Client: What is the target?

Consultant: A bacterial mRNA interferase toxin of the RelE/StbE family. The site spans its N-terminal strand and a neighbouring helical face.

Client: The target sequence is MKLFRTESFKRDFQSLPKDLQPRAEKAILLLAENPRHPSLRAKKIKGTKDSWEASVTMSHRIVYTLVDDTLILRRIGTHNILKRVPR

The starting nanobody is QVQLQESGGGLVQAGGSLRLSCAASGSPISSILGGWYRQAPGKQRELVAHSMQSGGALYADSVKGRFTISRDNAKNTVYLQMNSLKPEDTAVYYCNALLLDSNGLFTLYWGQGTQVTVSS

This is the structural model for those sequences.
């Protein structure tokens, strides 16, 4: 399984508070190793075909999509980021 | 291509200390994300410590205050200092690195592992 980030994800990550960036890096590493890791609490996003969320903290999430054998990191941010995911 | 080689494992008494080393080649460690994982018999591999690109570290709750991850960029090596070792720390310890290329692709590299055994 391959792991990619988009330019939107890169910009979102750079905009995170610096104290949250280490936790985001941990979540990315866990996604690369095992996207089913329990601490990610991965859930499919309701109303989408292939969009998923994984936890970074109680308030921050990574939004990603599955395309064939590739996991594409789309967005990272607070709860409101979930309203802007592809359908 | 990145290659990782662990060293420093062994047998130690409870309360003792060990320092694990992870020597990297093929990329400077200052440009990669890396960490230490461990796997005990019959258990899933777990994250022990994660070293951030910007500096600083995250630790599993079970090792906080006892383990310290560090980097020596001149030696291209990541270390895990393990103090106050307990029998439950017995495991094979792996280092890893997550390299991000200019196209946005992440590649995950693993070392071969080094055994740590803590006797009571």

Consultant: Numbering runs sequentially along each chain, not by an antibody scheme. All structures and binding changes here come from computer prediction, not measurement.

Client: Edits are always to the binder, each round compared with the current lead, initially this nanobody. What happens to binding with Met52 to Phe and Leu105 to Val?

Consultant: Predicted binding is roughly unchanged, so neither is kept. In CDR2, Phe52 rests against target Pro22 and Glu25, as methionine does. In CDR3, position 105 only grazes the target strand with either side chain.

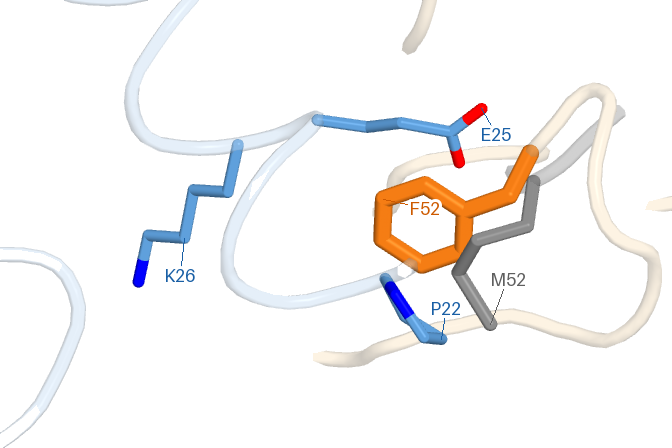
Met52 to Phe by target Pro22, Glu25 and Lys26, with the old side chain gray, the new orange and target residues blue. In every panel, a dashed line is a polar contact in that particular model; the text counts only contacts that most of the models share.

Client: How does affinity respond to Ser31 to Ile with Leu105 to Tyr?

Consultant: Predicted affinity holds steady, and the lead stays. Position 31, in CDR1, makes no lasting contact either way. Tyr105 reaches target Lys2, Phe4 and Thr70, but binder contacts with Arg23 and Lys26 disappear, perhaps cancelling the gain.

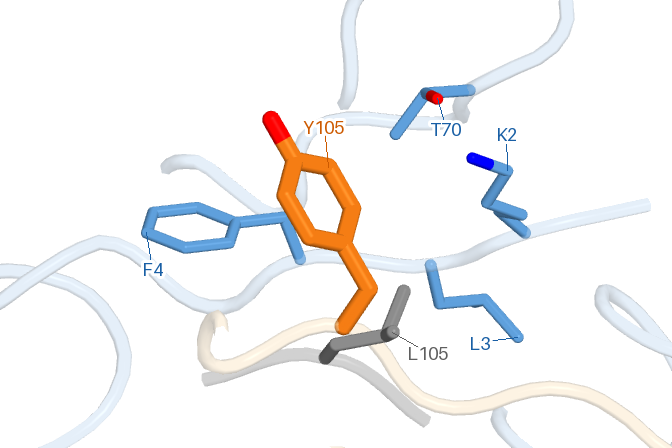
Leu105 to Tyr by target Lys2, Phe4 and Thr70.

Client: Would Gly104 to Val with Leu105 to Tyr leave binding unaffected?

Consultant: No, predicted binding drops sharply, and no reliable complex emerges. In the lead, Gly104 in CDR3 hydrogen-bonds to target Arg5, backbone to backbone. Since Tyr105 is tolerated in the previous round, I suspect valine, which cannot bend the backbone as freely as glycine.

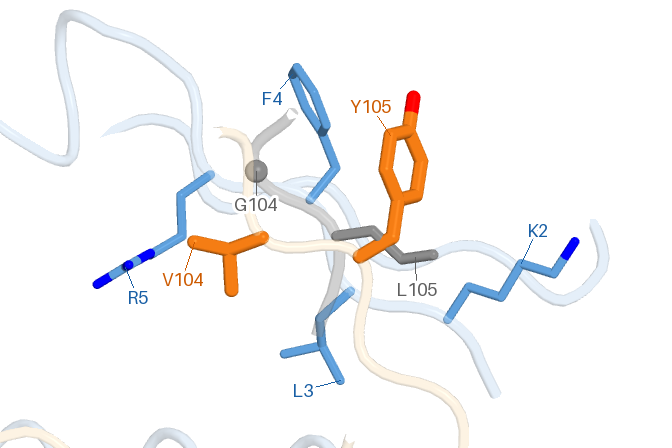
Gly104 to Val and Leu105 to Tyr by target Lys2 through Arg5.

Client: What if we go with Asn96 to Pro and Leu108 to Phe?

Consultant: Binding is predicted to be far weaker, with no dependable placement. In the lead's CDR3, Asn96 brushes target Leu29 and Leu108 leans on Glu33. Proline could distort the loop's base, or phenylalanine could crowd it; this pair cannot separate them.

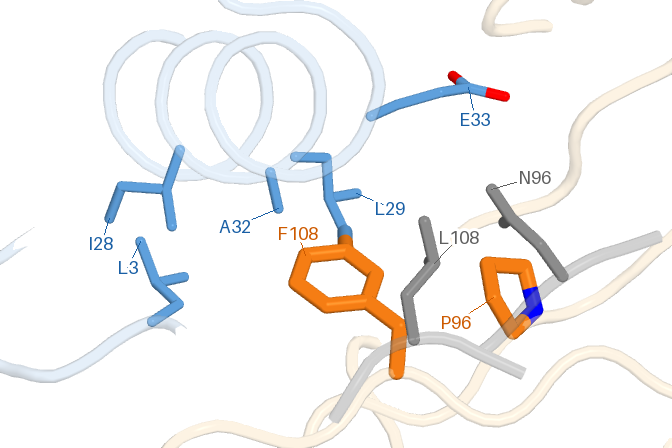
Asn96 to Pro and Leu108 to Phe by target Leu29, Ala32 and Glu33.

Client: What does affinity do with Ile32 to Phe and Leu105 to Tyr?

Consultant: Predicted affinity rises, and this becomes the current lead. Tyr105 settles against target Phe4, which binder Phe106 releases. Position 32, in CDR1, has no stable contact before or after, so the contacts don't explain the gain.

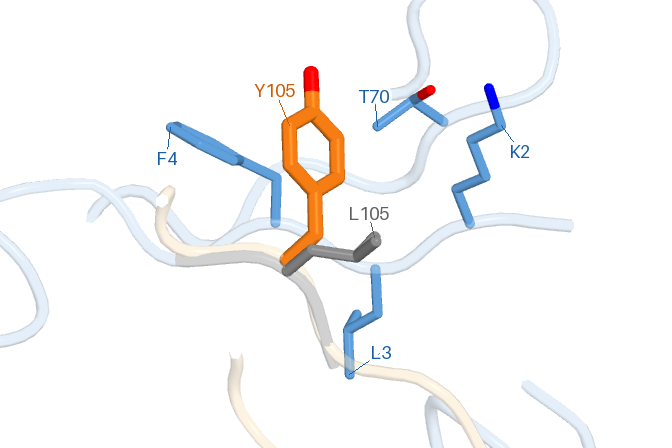
Leu105 to Tyr by target Lys2, Phe4 and Thr70.

Client: Is binding indifferent to Leu58 to Phe with Gly104 to Val?

Consultant: No, it falls steeply in the prediction. In CDR2, position 58 loses target Pro22 and Arg23, keeping Lys26. Val104 touches target Phe4, but the backbone bonds from binder 104 to Arg5 and Phe106 to Leu3 vanish. Valine again looks disruptive, though it never appears alone.

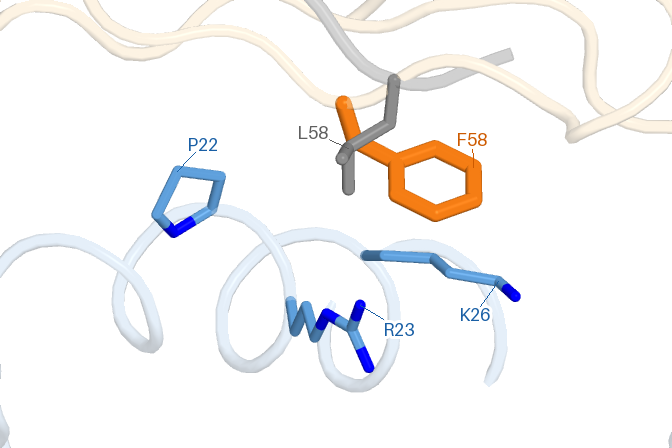
Leu58 to Phe by target Pro22, Arg23 and Lys26.

Client: How does binding fare with Leu33 to Ala and Leu58 to Ile?

Consultant: It weakens in the prediction, so both are dropped. In CDR1, Ala33 scarcely reaches target Glu25, which leucine presses against. Ile58 keeps leucine's partners, while binder Leu98 loses target Ala32. Either edit could be responsible.

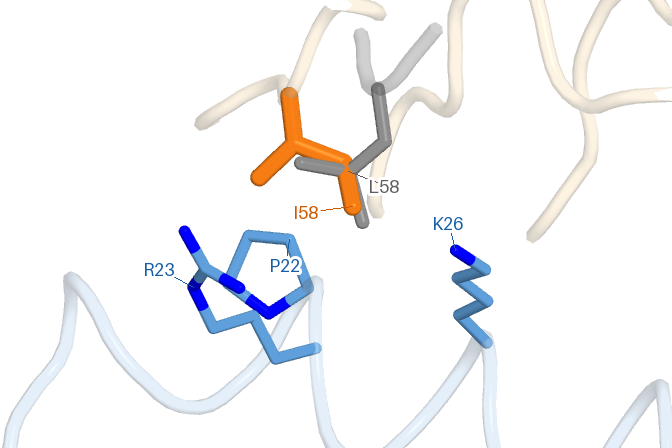
Leu58 to Ile by target Pro22, Arg23 and Lys26.

Client: What happens to affinity when Met52 to Phe and Leu58 to Asn are introduced?

Consultant: Computed affinity rises, and both join the current lead. Phe52 adds target Lys26 to Pro22 and Glu25, while Asn58 withdraws from Pro22 and Arg23. The backbones of binder Gln53 and Ser54 now hydrogen-bond to Glu25. CDR2 may sit better, but neither edit can claim the credit alone.

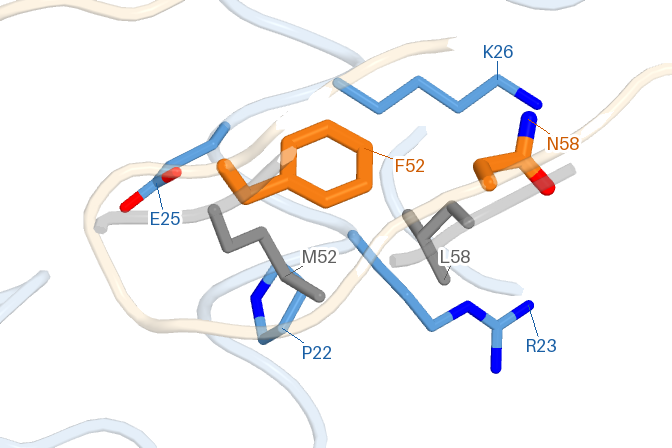
Met52 to Phe and Leu58 to Asn by target Pro22, Arg23, Glu25 and Lys26.

Client: Would Phe52 to Ser leave binding as it is?

Consultant: Yes, essentially, in the prediction; Phe52 stays. Serine keeps target Pro22, loses Lys26 and hydrogen-bonds to Glu25, while binder Arg45 gains a salt bridge to target Glu33. Polar contacts seem able to replace the ring's packing.

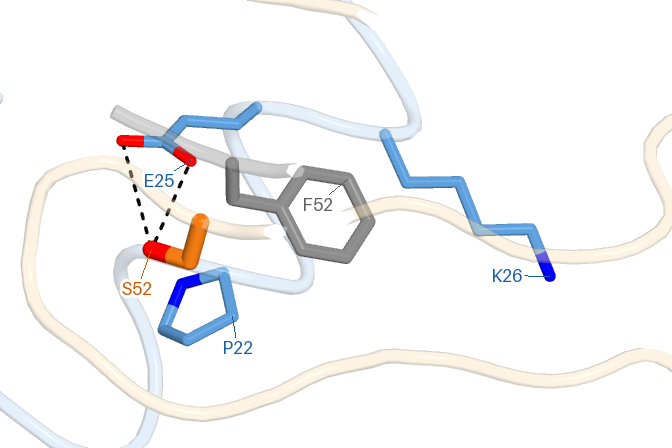
Phe52 to Ser by target Pro22, Glu25 and Lys26.

Client: What becomes of binding with Leu108 to Thr?

Consultant: It is predicted to weaken. Leucine covers target Ala32 and Glu33; the shorter threonine holds neither, and binder Asn96 loses its hydrogen bond to Glu33. This spot probably needs leucine's nonpolar reach.

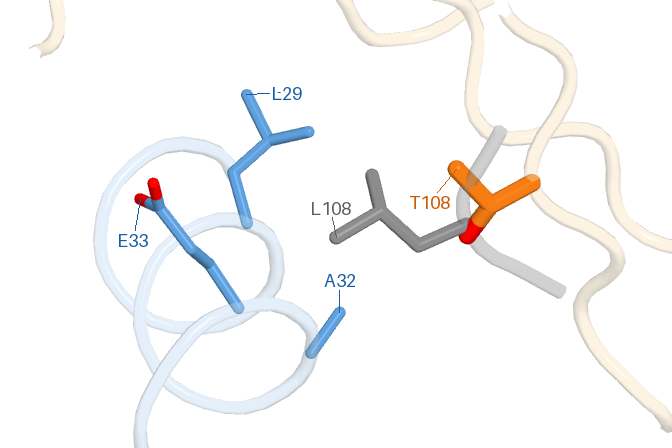
Leu108 to Thr by target Leu29, Ala32 and Glu33.

Client: And affinity with Leu33 to Ala alone?

Consultant: Predicted affinity rises, giving a new current lead. Alanine keeps target Leu29 and gives up Glu25, while binder Phe32 now nestles against target Phe13, Glu25 and Ile28. The smaller neighbour apparently makes room for the ring. The same edit accompanies a loss earlier, with Ile58 and a different CDR2, so context seems to matter.

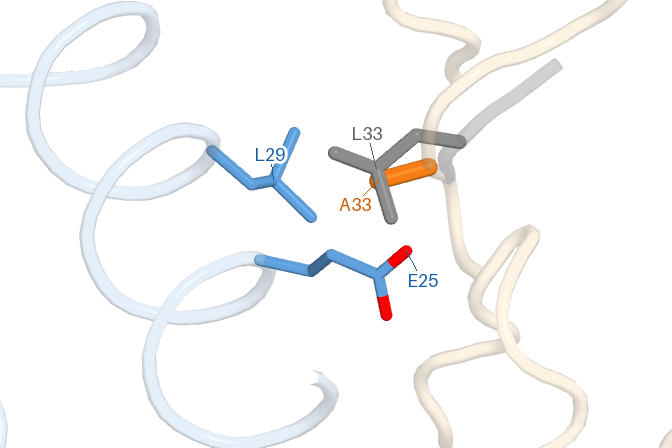
Leu33 to Ala by target Glu25 and Leu29.

Client: Would Leu100 to Val with Phe106 to Ser leave binding untouched?

Consultant: No, predicted binding drops. Both CDR3 side chains shrink: Val100 hardly reaches target Arg5, and Ser106 keeps Leu3 but loses Arg5 and Ile28. Binder Gly104's backbone bond also goes. Their bulk plausibly steadies the loop on the strand.

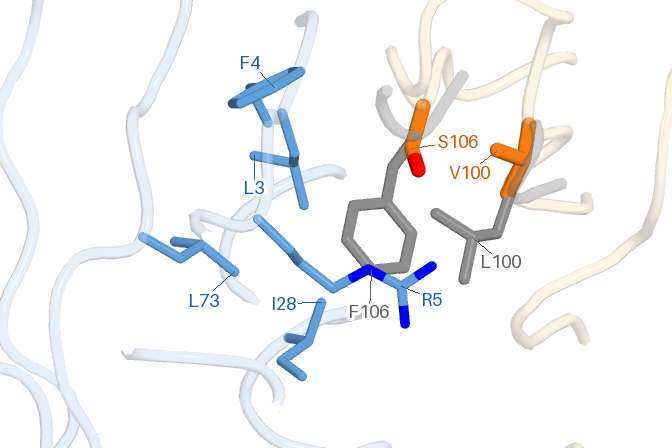
Leu100 to Val and Phe106 to Ser by target Leu3, Arg5 and Ile28.

Client: What happens to binding with Tyr105 to Ile?

Consultant: Very little, by prediction, so tyrosine stays. Its ring lies against target Lys2 and Phe4, whereas isoleucine only skims Leu3 and Phe4. That packing appears dispensable.

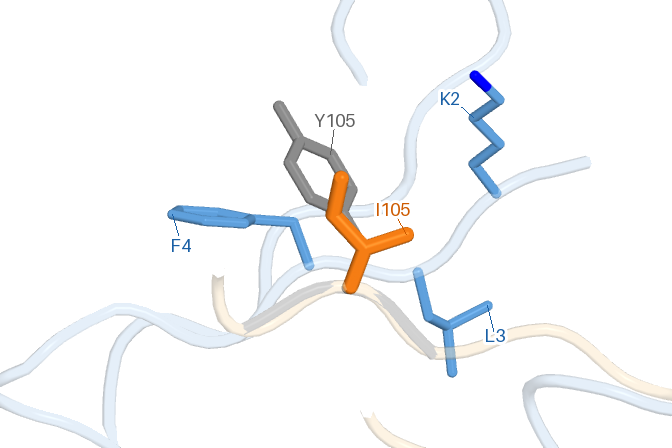
Tyr105 to Ile by target Lys2, Leu3 and Phe4.

Client: How does affinity take Tyr105 to Leu?

Consultant: Modelled affinity holds steady, and the lead is unchanged. Leucine touches the strand lightly, and binder Phe106 picks up target Phe4. This reversal hints that Phe32 matters more than Tyr105 in their joint gain.

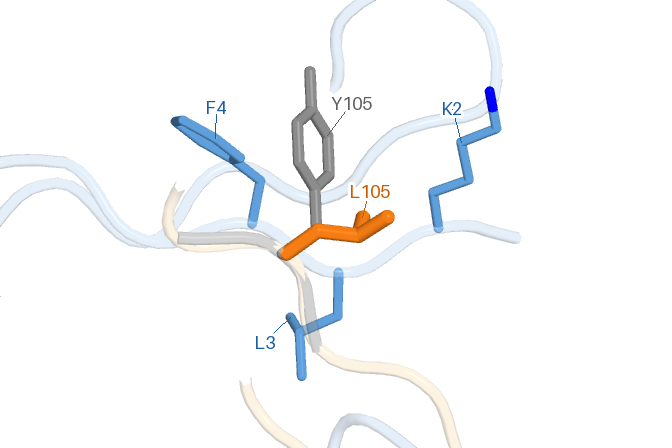
Tyr105 to Leu by target Lys2, Leu3 and Phe4.

Client: Is binding unaffected by Tyr105 to Leu with Phe106 to Trp?

Consultant: No, it is predicted to drop. Both positions keep their partners, but binder Phe32 loses target Phe13, His50 loses Lys26 and Phe52 loses Pro22. As Leu105 alone is neutral, the larger tryptophan probably nudges the other loops away.

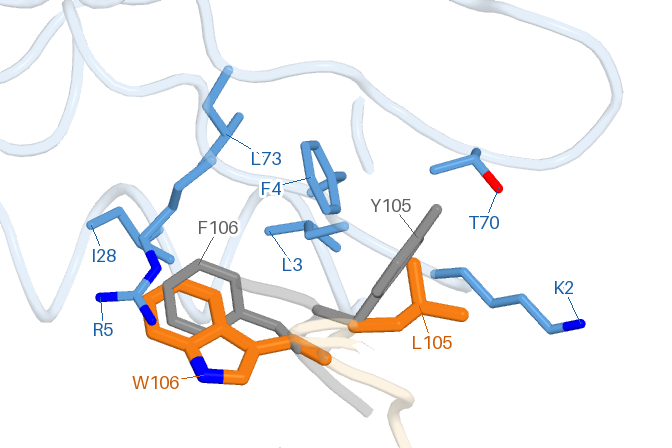
Tyr105 to Leu and Phe106 to Trp by target Lys2 through Arg5 and Ile28.

Client: What if we take His50 to Tyr and Asn103 to Tyr?

Consultant: Predicted binding gets weaker. In CDR2, Tyr50 keeps target Leu29 but loses Lys26; in CDR3, position 103 still just brushes target Phe4. Binder Phe32 and Ala33 lose Phe13 and Leu29 respectively. Crowding at 50 is plausible but unproven.

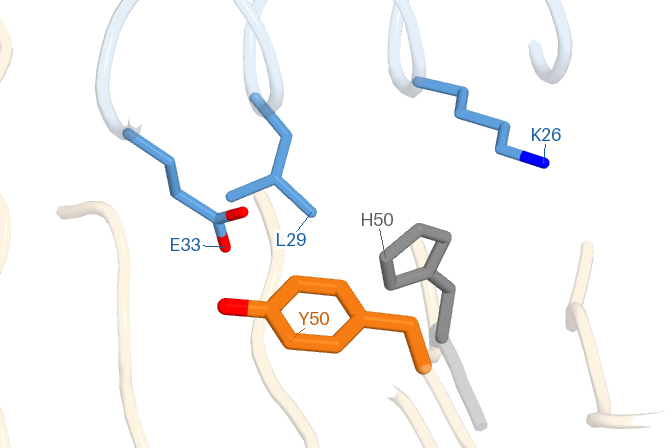
His50 to Tyr by target Lys26, Leu29 and Glu33.

Client: What happens to affinity with Gln53 to Ile and Phe106 to Glu?

Consultant: Predicted affinity falls a long way. Position 53 goes from grazing target Glu25 to a backbone hydrogen bond with it. Glu106 keeps the backbone bond to target Leu3 and forms a salt bridge with Arg5, but the ring's packing disappears, as do binder Phe32's contacts. A charge seems a poor substitute on this greasy patch.

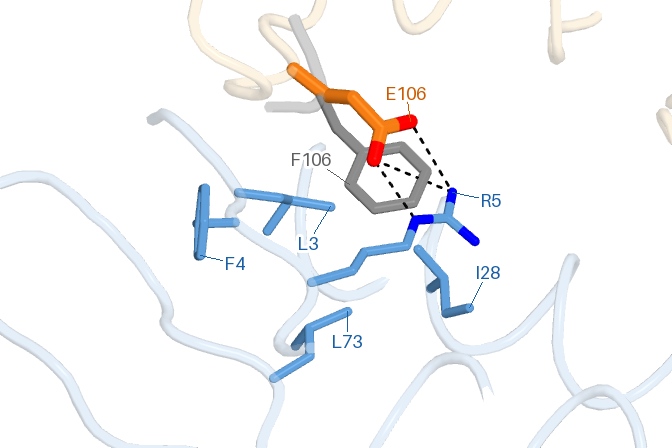
Phe106 to Glu by target Leu3, Arg5 and Ile28.

Client: Would Tyr105 to Gly with Leu108 to Asn leave binding intact?

Consultant: No, predicted binding drops heavily, with no trustworthy complex to inspect. In the lead, these positions touch target Lys2, Phe4 and Glu33. Glycine may loosen the loop, and polar asparagine may repeat threonine's problem at 108.

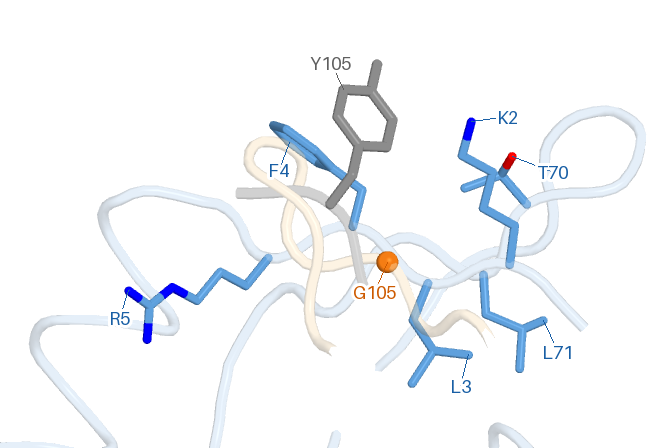
Tyr105 to Gly, laid onto the lead's pose, by target Lys2, Phe4 and Arg5.

Client: Which design comes out best?

Consultant: The lead carrying Ile32 to Phe, Leu33 to Ala, Met52 to Phe, Leu58 to Asn and Leu105 to Tyr. It is predicted to bind far better than the start, with a confidently modelled interface.

Its sequence is QVQLQESGGGLVQAGGSLRLSCAASGSPISSFAGGWYRQAPGKQRELVAHSFQSGGANYADSVKGRFTISRDNAKNTVYLQMNSLKPEDTAVYYCNALLLDSNGYFTLYWGQGTQVTVSS

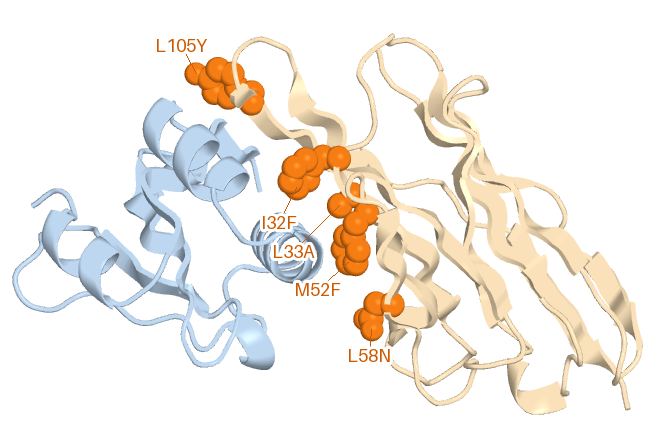
The whole final complex, target pale blue and binder pale orange, with changed side chains as orange spheres.

Client: So what does this target want?

Consultant: The predictions favor a CDR3 bonded to the strand's backbone: glycine at 104 facing target Arg5, and phenylalanine at 106 facing Leu3, its ring reaching Ile28. Binder leucines at 98, 100 and 108 cover the surrounding helix and strand.

They also favor binder Phe32 against target Phe13 and Ile28, with a small residue at 33. His50 sits by target Lys26 and Leu29, while hydrogen bonds link binder Ser54 to target Glu25, and Tyr37 and Asn96 to Glu33. Position 52 accepts phenylalanine or serine, and 105 takes tyrosine, leucine or isoleucine.

They argue against shortening Leu108 to a polar residue and, on evidence from paired edits, against valine at 104, proline at 96, tyrosine at 50, and small, charged or oversized replacements for Phe106.